The target was a YjcQ family protein from Bacillota.

Target sequence: MNRKRAMYALLREIERGNEPTFKDFGLTNEMFGEIVELAMNEKLIADAIVKRAGCGNKVIYVILSNAKITMRGLDYLEENSALKKAYKGVKEIISWIH

Starting nanobody, numbered sequentially along the chain: QVQLQESGGGLVQAGGSLRLSCAASGTISSFFAMGWYRQAPGKEREFVATIITSGYTNYADSVKGRFTISRDNAKNTVYLQMNSLKPEDTAVYYCAVGDNYLNEKSLRADYWGQGTQVTVSS

A model of the two together, with the target as the first chain:
Amino acid sequence: MNRKRAMYALLREIERGNEPTFKDFGLTNEMFGEIVELAMNEKLIADAIVKRAGCGNKVIYVILSNAKITMRGLDYLEENSALKKAYKGVKEIISWIH
Amino acid sequence: QVQLQESGGGLVQAGGSLRLSCAASGTISSFFAMGWYRQAPGKEREFVATIITSGYTNYADSVKGRFTISRDNAKNTVYLQMNSLKPEDTAVYYCAVGDNYLNEKSLRADYWGQGTQVTVSS
Repeated sequence: MNRKRAMYALLREIERGNEPTFKDFGLTNEMFGEIVELAMNEKLIADAIVKRAGCGNKVIYVILSNAKITMRGLDYLEENSALKKAYKGVKEIISWIH
Repeated sequence: QVQLQESGGGLVQAGGSLRLSCAASGTISSFFAMGWYRQAPGKEREFVATIITSGYTNYADSVKGRFTISRDNAKNTVYLQMNSLKPEDTAVYYCAVGDNYLNEKSLRADYWGQGTQVTVSS
């Protein structure tokens, strides 16, 4: 899985006001949660929820309903503008990142 | 096209029990989240319970300890065991499924059932 393309697709869909799911990315819930957490930790998005619980601190669920792109996230999209032409939208994420 | 069919509703006296079932057809994939919502006359649709593929569950406070949600992934079916029923549980109960998590603040199910009436008499 191409993590740079996955991050770009995540940020672009959130910037568009969409709520992509782990299945849109062809990822496990754990791997999707890791990408969302990275985006939040790098301050590229805000107000996403990644719930972890249990002994292994596993991802239980991800909620993007209130997620917002930040100014830093918009800068990220602009700095990676070469990916803009390649990314075709949510229906094409799986083929693009795998 | 995915279709959801609820069953198991009916009329029951207070203190009684009902078991709701909802089978999904038109897909071979399991949904991440399956759950139940309800709507009483003149009220907004409200969350009842959810269960995800890992078996993690969540319940509305009003039903905790009385209702139990379960699922059978092989049959693509979700169940709601409702015990110690009260008149305030009277509502149309809707099955909901999707790949987004279901909770009290989310009505973002991918598919909804047509609903089954539950009536609890005093």

All structures and binding outcomes here were computed, not measured.

## Candidate 1

In our computational screen, S29→D/N58→D was predicted to strengthen binding. Neither binder position, in CDR1 and CDR2 respectively, touched the target steadily before or after. Binder K105 gained a backbone hydrogen bond to target S65, but the contacts did not show how either replacement helped. This design became the incumbent.

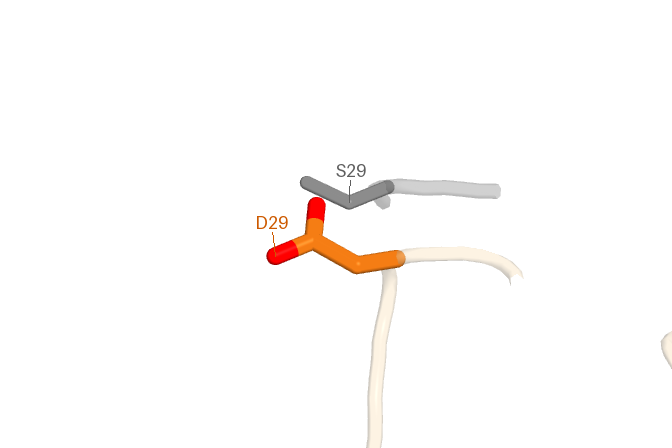
S29→D, with no target residue near enough to draw; close-ups show old side chains in gray, new ones in orange and target residues in blue. These views use one predicted model apiece and draw its polar contacts as dashes; the text counts only contacts that most of the models share.

## Candidate 2

Y56→L/Y101→W left the incumbent by far the better predicted binder. Y56 in CDR2 had rested against target I60 and Y61, and Y101 in CDR3 against target Y61 and I63. With one ring removed and the other enlarged, no reliable complex emerged, and the effects could not be separated.

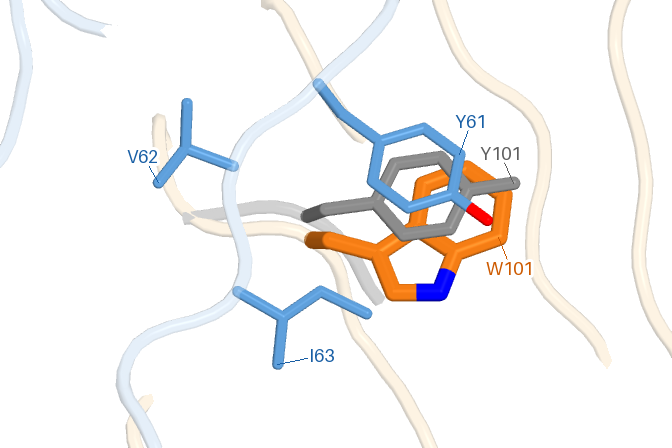
Y101→W beside target Y61, V62 and I63.

## Candidate 3

As for S30→D/R108→Y, the binder ended up binding worse in the prediction. Position 30 in CDR1 kept its backbone hydrogen bond to target K23. In CDR3, R108 had lain against target E19, which tyrosine only grazed. Losing a positive charge beside that glutamate was a plausible cause, though neither replacement was isolated.

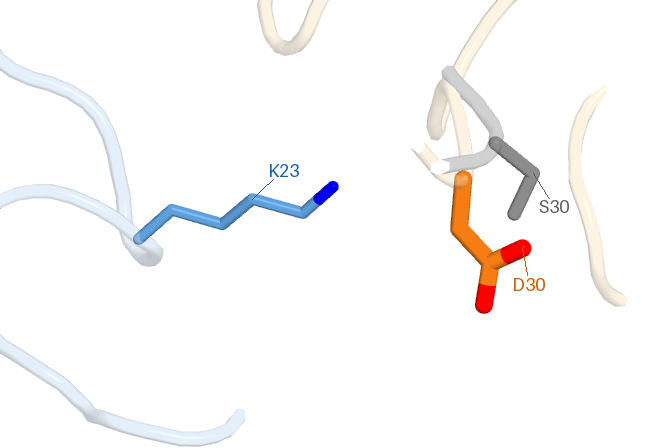
S30→D beside target K23.

## Candidate 4

For this binder, N103→T was predicted to hinder binding. The CDR3 asparagine had brushed target Y61 and I63, while threonine kept only a faint contact with I63. The shorter, branched side chain probably lacked reach.

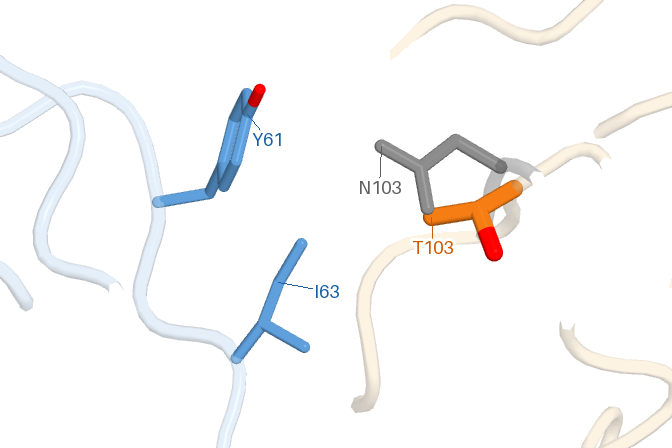
N103→T beside target Y61 and I63.

## Candidate 5

The screen predicted that N103→H would strengthen binding. Where asparagine had made glancing contacts, histidine settled against target I63 and hydrogen-bonded to target S65, although binder K105 lost its own bond to S65. A ring with polar nitrogens seemed to suit this boundary between a hydrophobic strand and a polar loop. The replacement was carried forward.

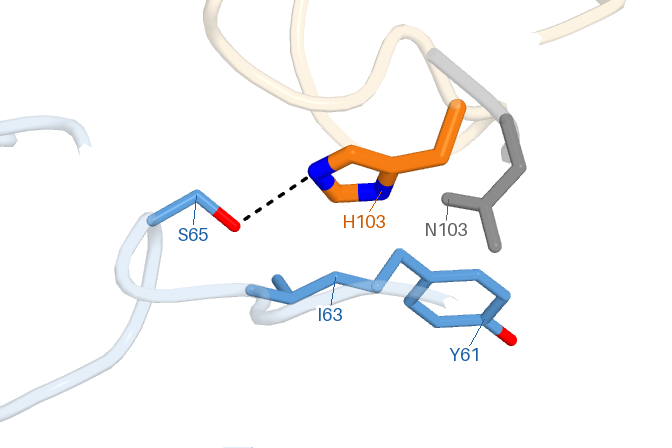
N103→H beside target Y61, I63 and S65.

## Candidate 6

With D29→S/A33→S, the incumbent was outperformed in predicted binding. Neither CDR1 position had a steady partner on the target before or after, so the contacts left the gain unexplained. Both replacements were kept, restoring the original serine at binder position 29.

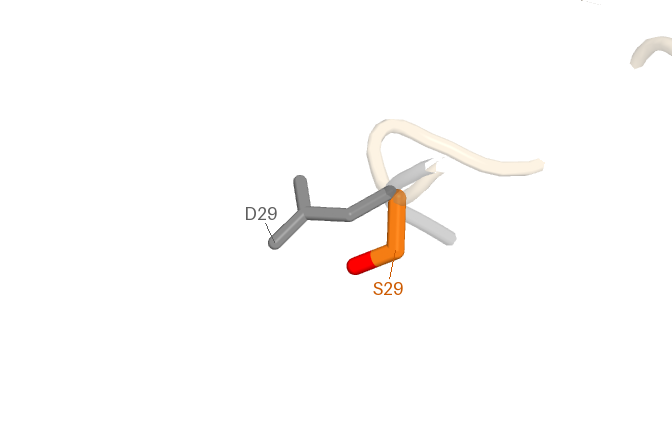
D29→S, with no target residue near enough to draw.

## Candidate 7

After L102→F, modelled binding ended up about the same. Neither side chain at this CDR3 position engaged the target consistently, so the ring apparently added nothing. The incumbent kept its leucine.

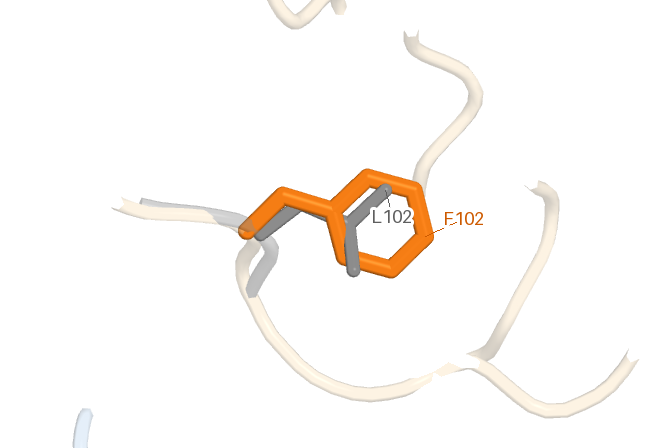
L102→F, with no target residue near enough to draw.

## Candidate 8

F32→L/Y101→W was expected to hinder binding severely. F32 in CDR1 had nestled against target F22, N29 and Y61, while Y101 covered target Y61 and I63. The variant could not be placed with confidence. Either the lost phenyl ring or the bulkier tryptophan might have spoiled the fit around target Y61.

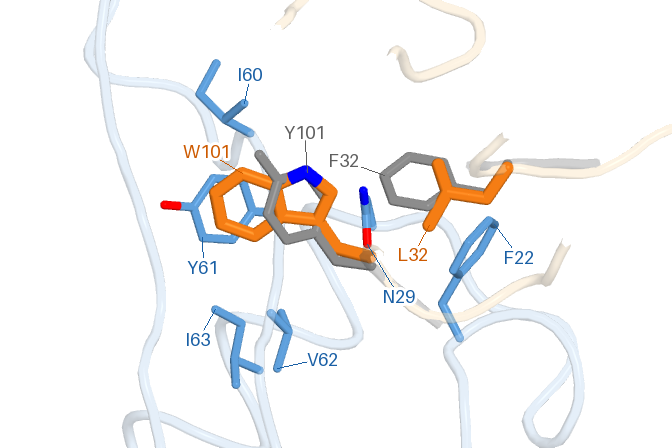
F32→L/Y101→W laid onto the earlier design's pose, with target F22, N29, I60, Y61, V62 and I63.

## Candidate 9

In the screen, M34→S was predicted to weaken binding greatly. Neither residue at this CDR1 position contacted the target steadily, yet binder R108 lost its packing against target E19. This methionine usually points into a nanobody's core, so a small polar substitute may have undermined the loops' support.

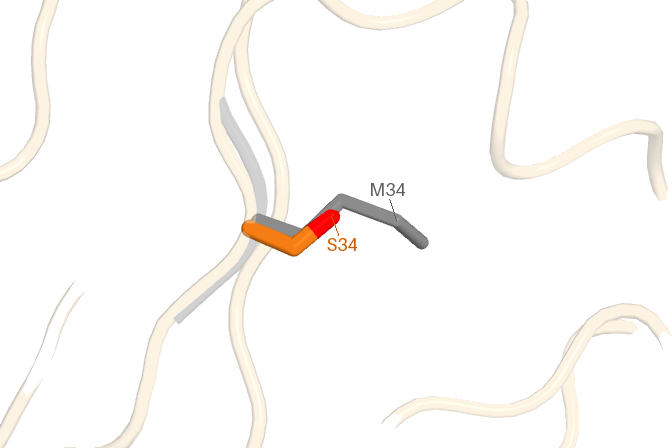
M34→S, with no target residue near enough to draw.

## Candidate 10

Against D99→N, the incumbent remained the better predicted binder. D99 in CDR3 had packed against target T21 and K23 and formed a salt bridge with K23. Asparagine, similar in shape but neutral, kept the packing and lost the bridge, which suggested that the charge itself mattered.

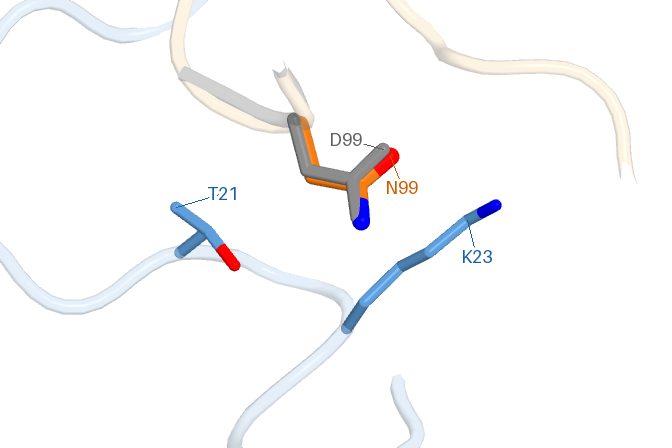
D99→N beside target T21 and K23.

## Candidate 11

As for F32→Q/Y56→I, computed binding ended up far worse. The replacements removed the rings lying against target F22, N29 and Y61 and against target I60 and Y61, respectively. No dependable pose remained, perhaps because target Y61 lost two aromatic partners at once.

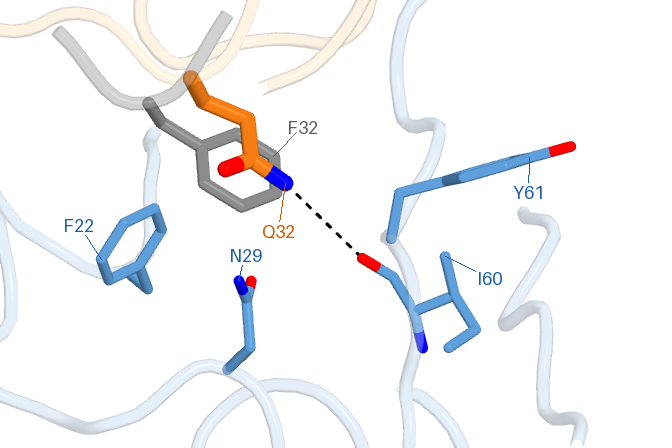
F32→Q beside target F22, N29, I60 and Y61.

## Candidate 12

For this binder, F32→N/R108→P was predicted to hinder binding badly. Asparagine could not reproduce the broad nonpolar face that F32 offered target F22 and Y61, and proline could not supply the salt bridge R108 now made with target E19. The complex was too uncertain to assign blame.

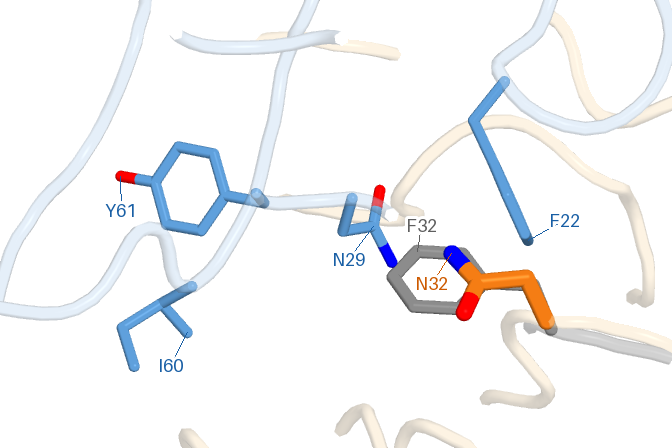
F32→N beside target F22, N29, I60 and Y61.

## Candidate 13

The screen predicted much weaker binding for D99→G. Glycine only skimmed target T21 and F22, giving up the aspartate's packing and its salt bridge to target K23. Binder R108 also stopped packing against target E19. The loss exceeded that with asparagine, suggesting that the side chain's bulk, or a less flexible backbone, mattered alongside charge.

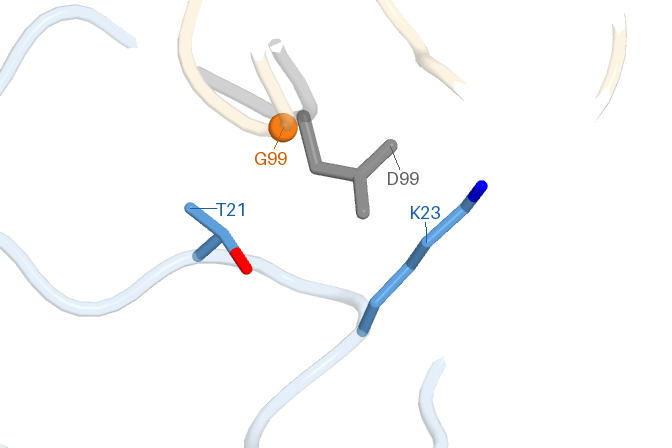
D99→G beside target T21 and K23.

## Candidate 14

Y101→I/H103→S left the incumbent well ahead in predicted binding. Isoleucine still lay against target Y61 and I63, but serine lost the histidine's hydrogen bond to target S65 and scarcely reached I63. Binder K105 gained packing on target I49 and a backbone hydrogen bond to S65, evidently without compensating. Either replacement could have contributed.

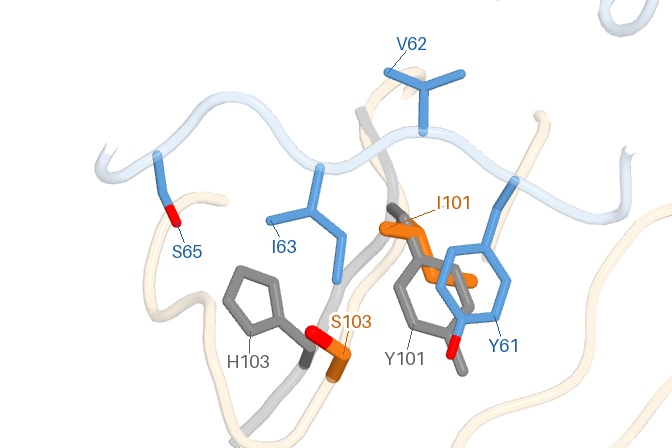
Y101→I/H103→S beside target Y61, V62, I63 and S65.

## Candidate 15

With Y56→M/R108→Q, the binder ended up with far poorer predicted binding. Methionine retained contact with target I60 and Y61, but binder I52 slipped off I60. Glutamine lost the salt bridge to target E19 and hardly touched it, though binder N100 gained a hydrogen bond there. Both the missing ring and the missing charge were plausible causes.

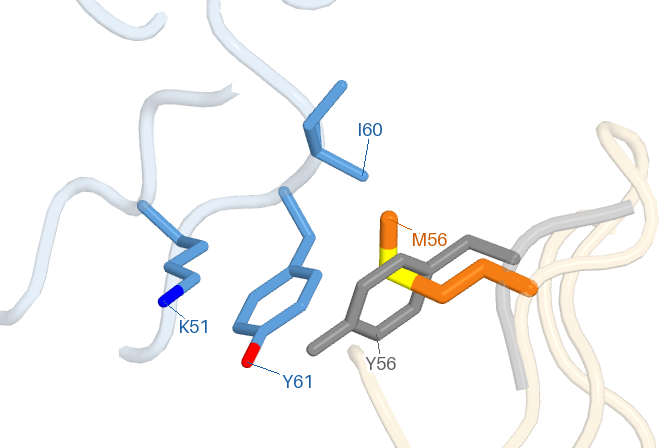
Y56→M beside target K51, I60 and Y61.

## Candidate 16

Y56→M/Y101→F was expected to hinder binding heavily. Both tyrosines had flanked target Y61, also reaching target I60 and I63 respectively, and the variant gave no trustworthy pose. Phenylalanine removed only a hydroxyl, but its pairing with methionine left the importance of that group unresolved.

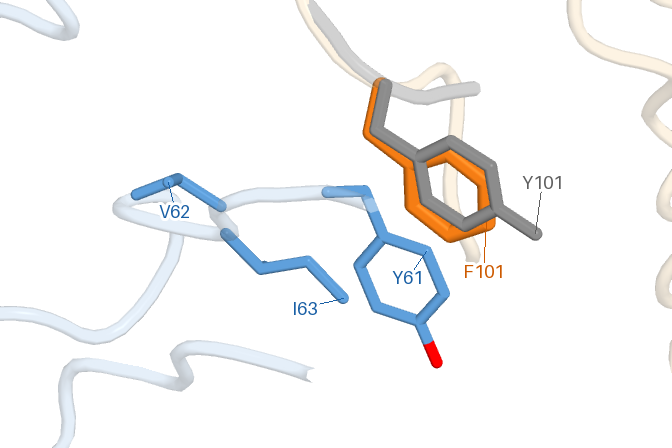
Y101→F beside target Y61, V62 and I63.

## Candidate 17

In our screen, Y101→P/R108→Y was predicted to weaken binding sharply. Proline contacted target V62 as well as Y61 and I63, while tyrosine lost the salt bridge and barely met target E19. Binder I52 shifted from target I60 to Y61, binder F32 left target N29, and binder D99 left target T21. Together, the replacements appeared to have unsettled all three loops.

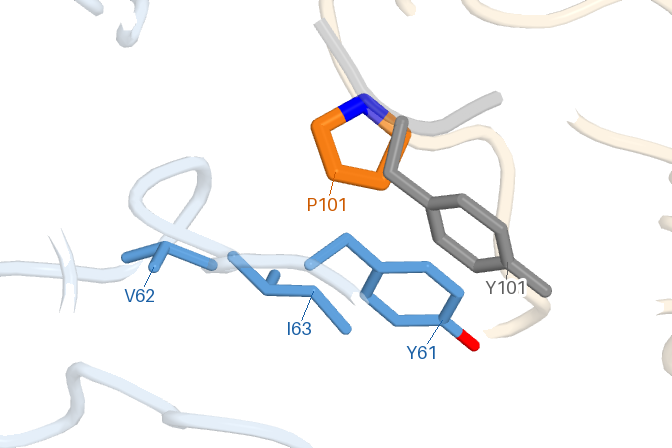
Y101→P beside target Y61, V62 and I63.

## Candidate 18

Against Y56→L alone, the incumbent stayed much the stronger predicted binder. Leucine lost target Y61 and only grazed target I60. Binder I52 also lost I60, and binder F32 lost target N29. Hydrophobicity alone seemed insufficient, as the tyrosine probably both spanned the strand and helped seat other residues.

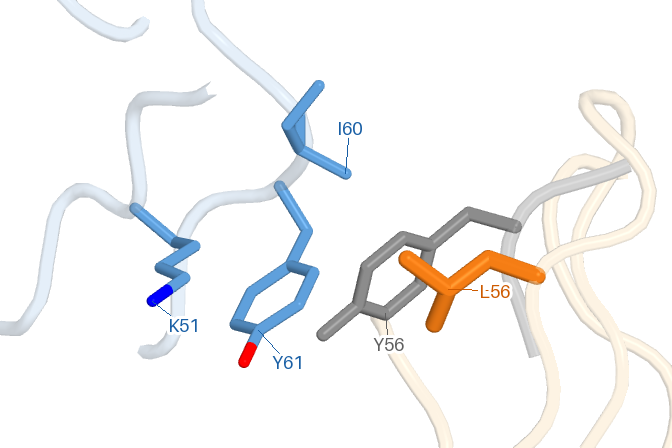
Y56→L beside target K51, I60 and Y61.

## Candidate 19

As for Y56→I, modelled binding ended up worse. Isoleucine held on to target I60 but lost target Y61, and binder I52 again came off I60. That retained packing may explain why the loss was smaller than with leucine. The incumbent stood.

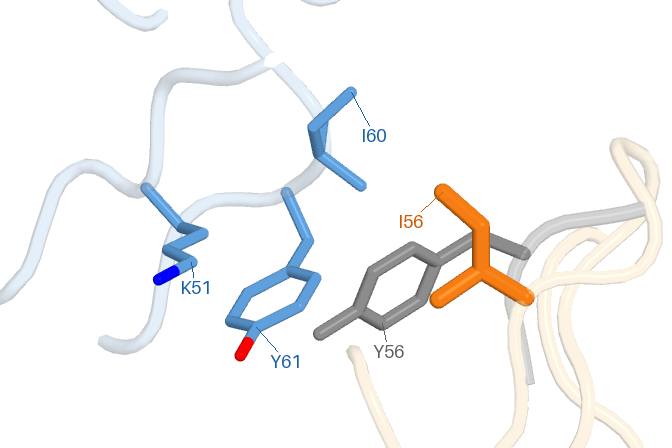
Y56→I beside target K51, I60 and Y61.

## The final design and what the predictions favored

The best design was candidate 6, which carried A33→S/N58→D/N103→H relative to the start. It was predicted to bind far better than the starting nanobody, with a confidently modelled interface.

Final sequence: QVQLQESGGGLVQAGGSLRLSCAASGTISSFFSMGWYRQAPGKEREFVATIITSGYTDYADSVKGRFTISRDNAKNTVYLQMNSLKPEDTAVYYCAVGDNYLHEKSLRADYWGQGTQVTVSS

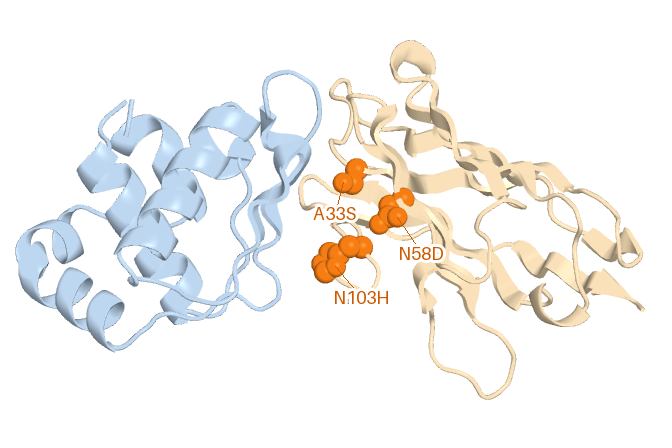
The final complex, with the target in pale blue, the binder in pale orange and side chains that differ from the start as orange spheres.

The predictions favored aromatic side chains around the target's I60, Y61 and I63 strand and nearby F22. Binder F32, Y56 and Y101 all met target Y61, with binder I52 helping to cover target I60. The case for Y56 was clearest, since both aliphatic substitutes lowered predicted binding on their own. F32 and Y101 were replaced only in pairs, always at a large predicted cost, so their individual requirements remained less certain.

Around that patch, the predictions favored an acidic side chain at binder 99 for target K23, which also took a backbone hydrogen bond from binder S30, and histidine at binder 103 to reach target I63 and S65. Arginine at binder 108 complemented target E19, though it too was never replaced alone. Binder S33 and D58 arrived in favorable pairs but had no demonstrated role of their own.

The changes to avoid, on these predictions, were trading the interface rings for smaller side chains, removing the charges facing target K23 and E19, shortening binder 103, and putting a small polar residue in place of binder M34, which mattered without any steady contact with the target.